Client: Which surface of the target does this nanobody cover?

The target, a WD domain, G-beta repeat protein from Trichostrongylidae: MDDFHQSLNHQQVSLFSEPVFCLATTSSYVACGSAKPPIVLLPPSDIESERIKVNYPPSSRGVGSMAFSTSGKTLVAGFWDGSIRAFSVKKLTILLYLDLHSETIAQMVWSEVNGDEHLVVASMDEKLSLWKLK

The starting nanobody: EVQLVESGGGLVQPGGSLRLSCAASGFTLGDYNMSWVRQAPGKGLEWVSYIFGGEDFTNYADSVKGRFTISRDNSKNTLYLQMNSLRAEDTASYYCARLDITDPDDDVWGQGTLVTVSS

A model of the two together, with the target as the first chain:
């Protein structure tokens, strides 16, 4: 009988009464999104710590995708209604609201090219958008 | 040195119009993404509108879409919010803000201008 199990150290927590649909990470935080508010931030070094909650309007329903800024100071979340919100990680306040897309935000990538930071957004509305954030 | 100064607030009847101005100094307004944010009495901050630096792309909160128009005049270094078809729920202090999405610790806010929509 072959045993290819590798020895892994792991932890598990329950965050929501709903599925965890999307994640984003920095060295300081894991952001977790589900079918309804809030988005939860927790440190990867202590996943049982008290949760930081990032609230948003329930009318946007669930989170489709998230990304952190290069510095990790801004969290961007895209929602099932096609809206996009940026939040200050420190203040937990909204910085930006975008409503160009009409369907779930399927994926977001925060990128930097030659010092210019961009958000690239893919939506279930079959469109892609590019946002210069600075 | 960097400043934003709002003006144009006041008392207006429902259905009326106002134009808010935000004069910027210490930086070139057209190079930055700019926002209008409001706070109704006893409520939290509500994002209203956004205009991207270097482009004419604008966004609006659902509550104001079709009634409010953000614009800027780069030659005067001034941001505007044209507010039409005003409602009682639009009563708030309106703030002009330079919100740097990449560095949110470097935000700049004006002092605000009060808009009251009342009969």
């Amino acid at each position: 009988m072959d045993d290819f199990h590798q020895s892994l150290n792991h932890q598990q927590v329950s965050l929501f009464s709903e599925p965890v649909f999307c994640l984003a990470t920095t060295s300081s935080y894991v952001a977790c999104g589900s079918a309804k508010p809030p988005i939860v931030l927790l440190p990867p070094s202590d996943i049982e710590s008290e949760r930081i909650k990032v609230n948003y309007p329930p009318s946007s329903r669930g989170v489709g995708s998230m990304a952190f800024s290069t510095s990790g100071k801004t969290l961007v979340a895209g929602f099932w209604d096609g809206s996009i919100r940026a939040f200050s990680v420190k203040k937990l306040t909204i910085l930006l609201y975008l409503d160009l897309h009409s369907e779930t935000i399927a994926q977001m990538v925060w990128s930097e090219v030659n010092g210019d930071e961009h958000l690239v957004v893919a939506s279930m509305d079959e469109k892609l958008s590019l946002w210069k954030l600075k | 040195e960097v400043q934003l100064v709002e003006s144009g607030g006041g008392l207006v009847q429902p259905g009326g119009s106002l134009r808010l101005s935000c004069a910027a100094s210490g930086f070139t307004l057209g190079d930055y993404n700019m926002s209008w944010v409001r706070q109704a009495p006893g409520k939290g901050l509500e994002w209203v509108s956004y205009i991207f630096g270097g482009e004419d792309f604008t966004n609006y909160a659902d509550s104001v879409k079709g009634r409010f128009t953000i614009s800027r005049d780069n030659s005067k270094n001034t941001l505007y919010l044209q507010m039409n078809s005003l409602r009682a729920e639009d009563t708030a202090s309106y703030y002009c803000a330079r919100l740097d999405i990449t560095d949110p610790d470097d935000d700049v806010w004006g002092q605000g201008t009060l808009v009251t929509v009342s009969s």

Consultant: It covers strands rich in leucine and aromatic residues, plus neighboring loops and the chain's end. All structures and binding outcomes here are computed predictions, not assay measurements.

Client: Does Asn33→Ile cost us any binding?

Consultant: No, it gains predicted binding and becomes the parent, the design we build on. This CDR1 position trades a hydrogen bond to the backbone of target Lys132 for packing against target Leu133, which plausibly prefers a nonpolar neighbor.

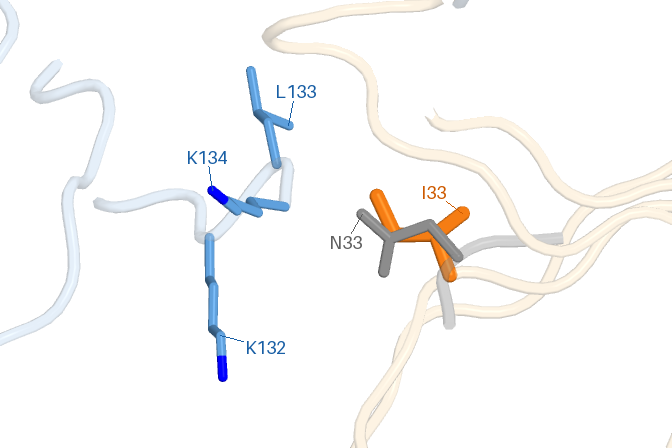
Asn33→Ile beside target Lys132, Leu133 and Lys134, with the old side chain gray, the new orange and target residues blue. These views use one predicted model apiece and draw its polar contacts as dashes; only those that persist from model to model count as bonds in the text.

Client: Is Tyr32→His + Phe52→Met + Glu55→Ser stronger, weaker or unchanged?

Consultant: Stronger in prediction, and it becomes the parent. Met52 keeps only target Trp131 from phenylalanine's broader contacts, His32 grazes target Lys134, and position 55 stays unengaged. These contacts don't explain the gain.

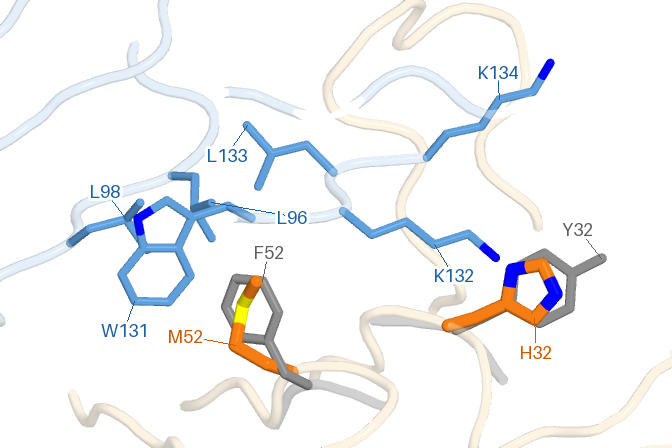
Phe52→Met and Tyr32→His near target Leu98, Trp131 and Lys134.

Client: What's the outcome of Phe57→Val + Asp103→Arg + Asp105→Gln?

Consultant: A large predicted reduction, with no reliable placement on the target. The parent's Phe57 rests against target Leu100 and Trp131, and both aspartates pair with target Lys73. Shrinking the ring and putting arginine near that lysine may both hurt.

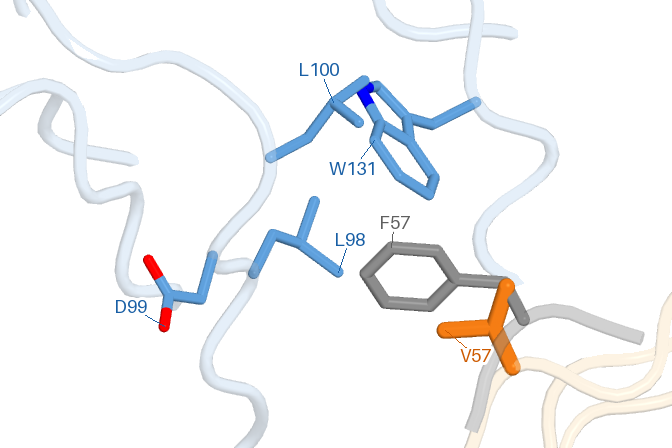
Phe57→Val near target Leu100 and Trp131.

Client: Does Gly53→Ala + Ile101→Val + Thr102→Val cost us anything?

Consultant: Yes, much predicted binding is lost. In CDR3, Val101 no longer reaches target Leu95. Val102 still touches target Trp110 but loses the backbone hydrogen bonds to target Ser69, Ser71 and Thr74. Ala53 makes no lasting contact, so the valines are likelier causes.

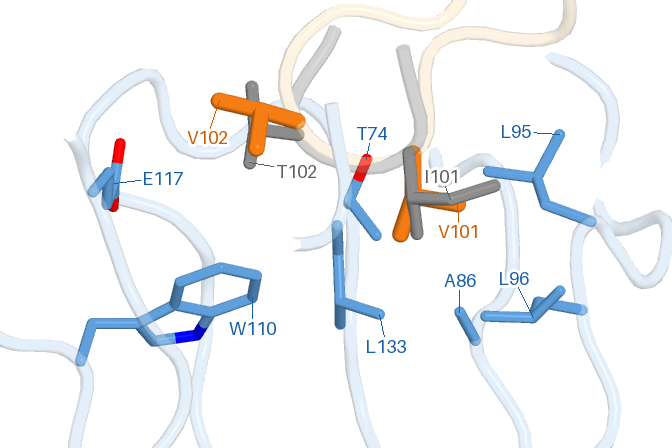
Thr102→Val and Ile101→Val near target Thr74, Leu95 and Trp110.

Client: How would you sort Tyr50→Lys + Asn59→Asp + Asp103→Tyr?

Consultant: As a much weaker predicted binder. Asp59 loses the hydrogen bond to target Asp99 and may repel it, Lys50 gives up target Leu98, and both salt bridges to target Lys73 disappear.

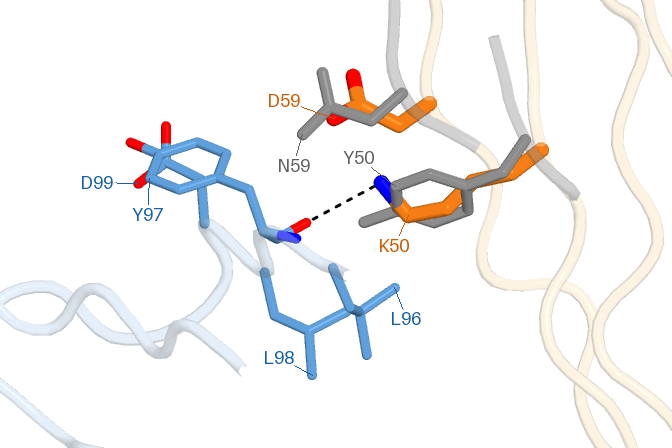
Tyr50→Lys and Asn59→Asp near target Leu96, Leu98 and Asp99.

Client: What comes of Tyr50→Ser + Phe57→Tyr + Leu99→Ser?

Consultant: A predicted improvement, and the new parent. Tyr57 keeps the ring's packing and adds hydrogen bonds to target Asp99 and the backbone there and at Leu100. Ser50 surrenders most of tyrosine's contacts, while binder position 99 stays peripheral. The Tyr57 hydroxyl may help, but this mutant doesn't isolate it.

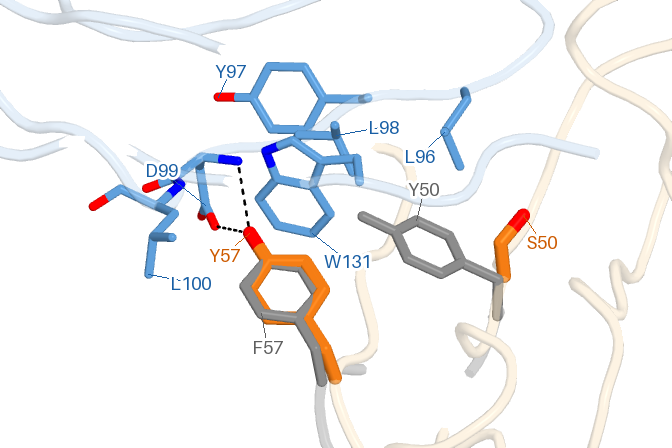
Phe57→Tyr and Tyr50→Ser near target Leu96, Asp99 and Leu100.

Client: Do we lose binding with Ser50→Thr + Thr102→Val + Asp103→Glu?

Consultant: Yes, the predicted loss is large. Glu103 preserves the salt bridge to target Lys73 and Thr50 meets target Leu96, but Val102 loses the backbone bonds to target Ser69 and Ser71. Valine resembles threonine in size, so the missing hydroxyl may matter for seating the loop.

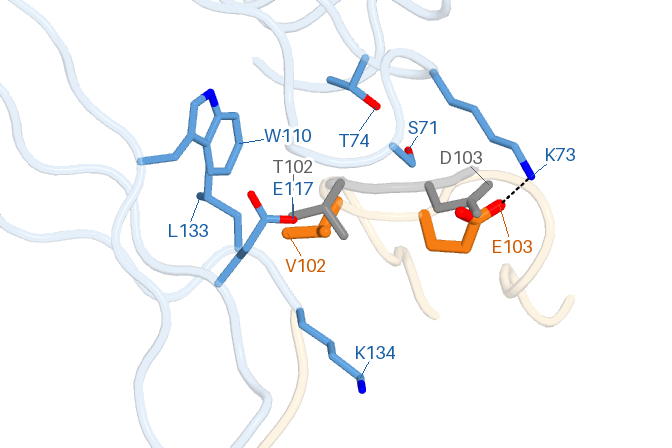
Thr102→Val and Asp103→Glu near target Ser71, Lys73 and Trp110.

Client: Stronger, weaker or unchanged for Asp31→Asn + Tyr57→Leu + Ile101→Leu?

Consultant: Far weaker, as modelled. Leu57 holds target Trp131 but loses target Leu100 and all of tyrosine's hydrogen bonds. Leu101 keeps isoleucine's partners and Asn31 only brushes target Lys134, so suspicion falls on the missing ring.

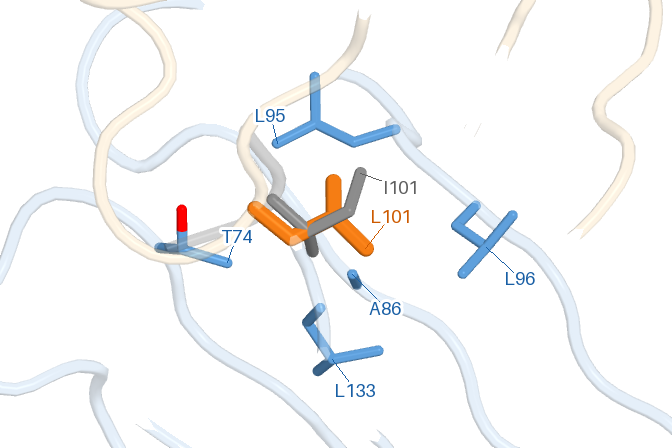
Ile101→Leu near target Leu95, Leu96 and Leu133.

Client: What's the outcome of Asp31→Gly + Ile33→Leu + Tyr57→Phe?

Consultant: No meaningful predicted shift, so the parent stays. Phe57 keeps the packing without the hydrogen bonds, Leu33 adds a backbone bond with target Lys134, and Gly31 hardly engages. Either the hydroxyl matters little or the other changes compensate.

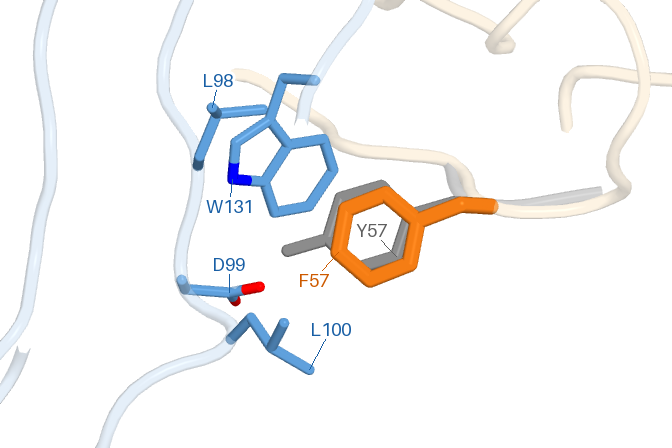
Tyr57→Phe near target Asp99, Leu100 and Trp131.

Client: Is there a cost to Asp31→Ile + Ser99→Asn + Ile101→Tyr?

Consultant: Yes, a large predicted one. Tyr101 retains isoleucine's contacts and even adds a hydrogen bond to the backbone of target Leu95, while Ile31 and Asn99 contribute little contact. The cause is unclear, though a bulky polar ring may fit poorly among the target's leucines.

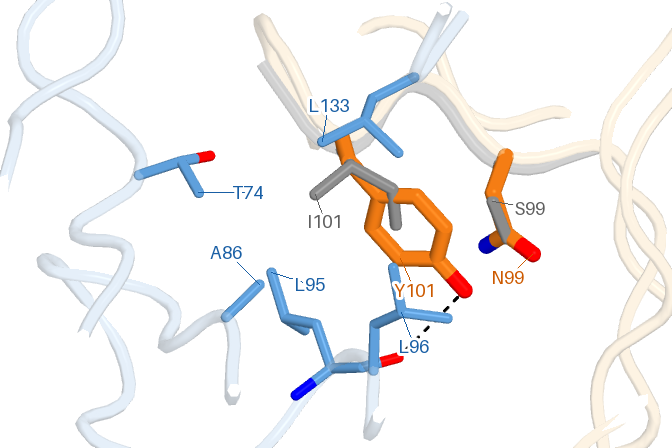
Ile101→Tyr and Ser99→Asn near target Leu95, Leu96 and Leu133.

Client: Which bin takes Met52→Val + Ile101→Asp + Asp105→Ala?

Consultant: Much weaker in prediction, with no dependable bound structure. In the parent's arrangement, Asp101 would put a charge among target Leu95, Leu96 and Leu133, and Ala105 couldn't pair with target Lys73.

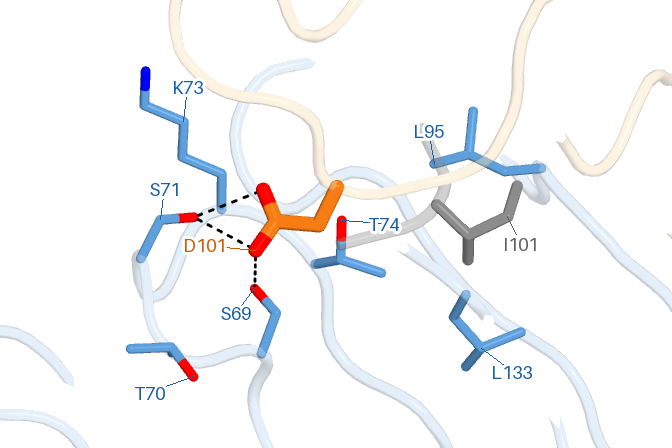
Ile101→Asp near target Thr74, Leu95 and Leu133.

Client: What happens with Tyr57→Asn + Thr102→Asn + Asp105→Phe?

Consultant: A steep predicted reduction, and the nanobody's placement is uncertain. The changes remove the ring against target Trp131, the threonine against target Trp110 and a charge partner for target Lys73. Any could contribute.

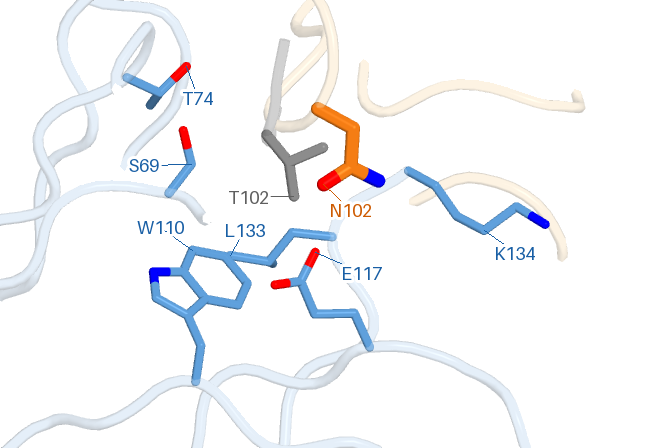
Thr102→Asn near target Ser69, Thr74 and Trp110.

Client: Does Ile33→Leu + Ser99→Asn + Ile101→Phe cost us binding?

Consultant: Yes, predicted binding falls. Phe101 keeps isoleucine's partners, but binder Thr102 slips off target Leu133 and Lys134, and binder Pro104 off target Leu95. The ring may displace the loop, though Asn99, also present in the Tyr101 mutant, could share responsibility.

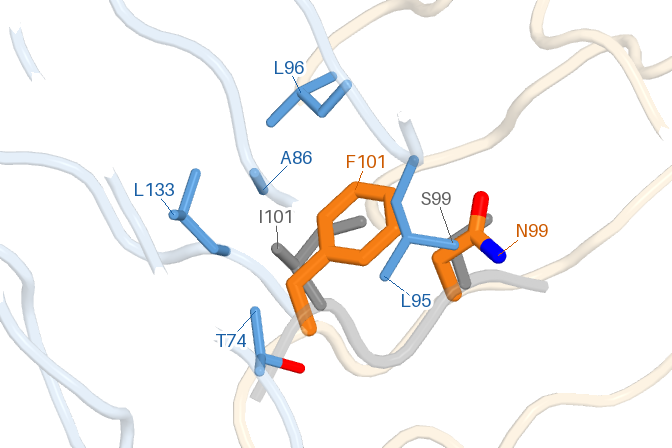
Ile101→Phe and Ser99→Asn near target Leu95, Leu96 and Leu133.

Client: Sort Gly54→Arg: stronger, weaker or no change?

Consultant: No change is predicted, and the parent stays. Neither residue makes a lasting target contact from this CDR2 position.

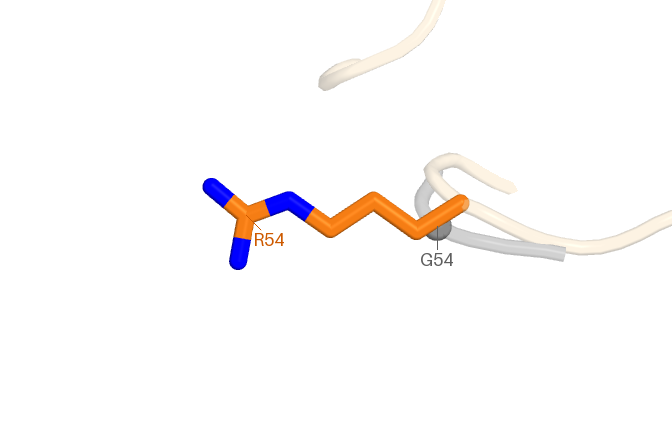
Gly54→Arg, with no target residue close enough to draw.

Client: What's the outcome of Leu29→Val + Gly54→Arg + Asp107→Asn?

Consultant: A predicted improvement, making it the parent. None of these positions steadily touches the target, before or after. Binder Thr102 regains a backbone bond to target Thr74 and loses packing against target Lys134, so the effect may be indirect.

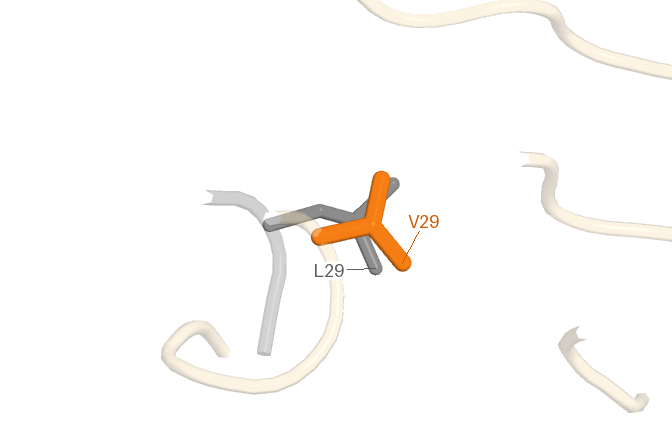
Leu29→Val, with no target residue within drawing range.

Client: Do we give up anything with Ser50→Arg + Ser99→Asn + Thr102→His?

Consultant: Yes, a great deal of predicted binding. His102 gains a hydrogen bond to target Glu117 but loses the backbone bonds to target Ser71 and Thr74. The binder's framework Trp47 also leaves target Ile94, Leu95 and Leu96, perhaps disturbed by Arg50.

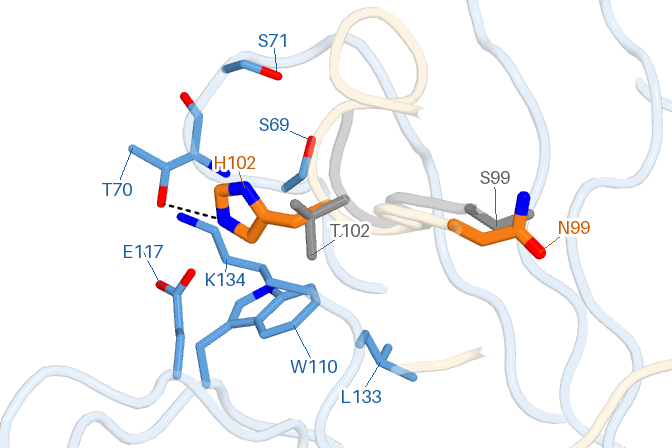
Thr102→His and Ser99→Asn near target Ser71, Trp110 and Glu117.

Client: Where does Tyr57→Arg belong: stronger, weaker or unchanged?

Consultant: Weaker, by prediction. Arginine keeps target Trp131 but loses target Leu98, Leu100 and tyrosine's hydrogen bonds, and binder Asn59 loses its hydrogen bonds too. This lone change suggests the patch prefers an aromatic ring to a flexible charged chain.

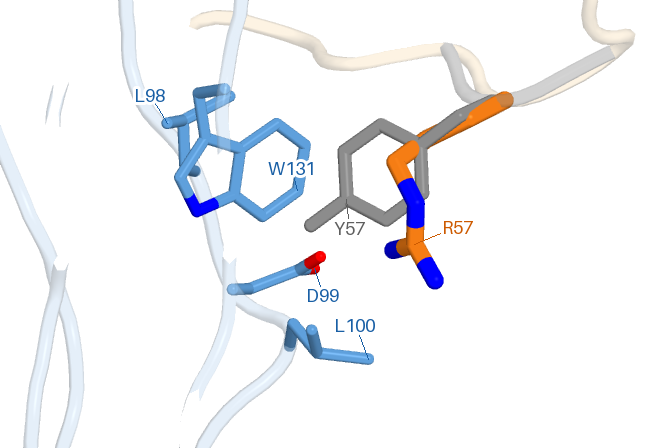
Tyr57→Arg near target Leu98, Asp99, Leu100 and Trp131.

Client: Which design comes out best?

Consultant: The one carrying Leu29→Val + Tyr32→His + Asn33→Ile + Tyr50→Ser + Phe52→Met + Gly54→Arg + Glu55→Ser + Phe57→Tyr + Leu99→Ser + Asp107→Asn. It is predicted to bind far better than the start, with a confidently modelled interface.

Its sequence: EVQLVESGGGLVQPGGSLRLSCAASGFTVGDHIMSWVRQAPGKGLEWVSSIMGRSDYTNYADSVKGRFTISRDNSKNTLYLQMNSLRAEDTASYYCARSDITDPDDNVWGQGTLVTVSS

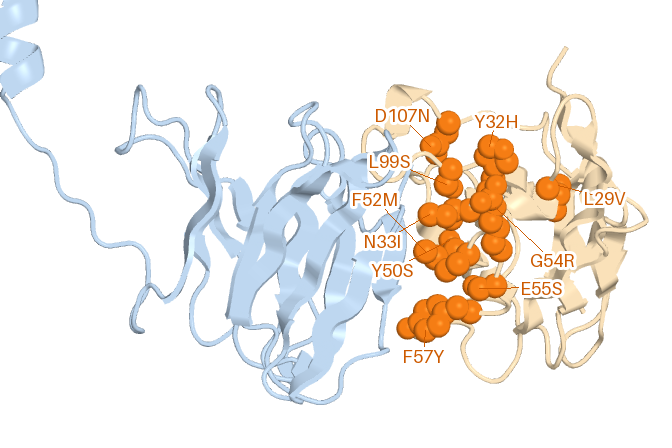
The final complex, with the target pale blue, the binder pale orange and side chains that differ from the start as orange spheres.

Client: So what does this target want from a binder?

Consultant: In CDR3, the predictions favor Ile101 among the target's leucines, Thr102 with its backbone bonded to target Ser69, Ser71 and Thr74, and acidic residues at 103 and 105 facing target Lys73. Elsewhere on the binder, they favor tyrosine or phenylalanine at 57 against target Leu100 and Trp131, and an aliphatic residue at 33 against target Leu133. Binder Trp47 and Met52 add packing, and Asn59 bonds to target Asp99.

They disfavor losing the ring at binder position 57, replacing Ile101 or Thr102 even with similar residues, and removing the acids at 103 and 105. Most of that evidence comes from combined changes; among these preferences, only isoleucine over asparagine at 33 and tyrosine over arginine at 57 are shown in isolation.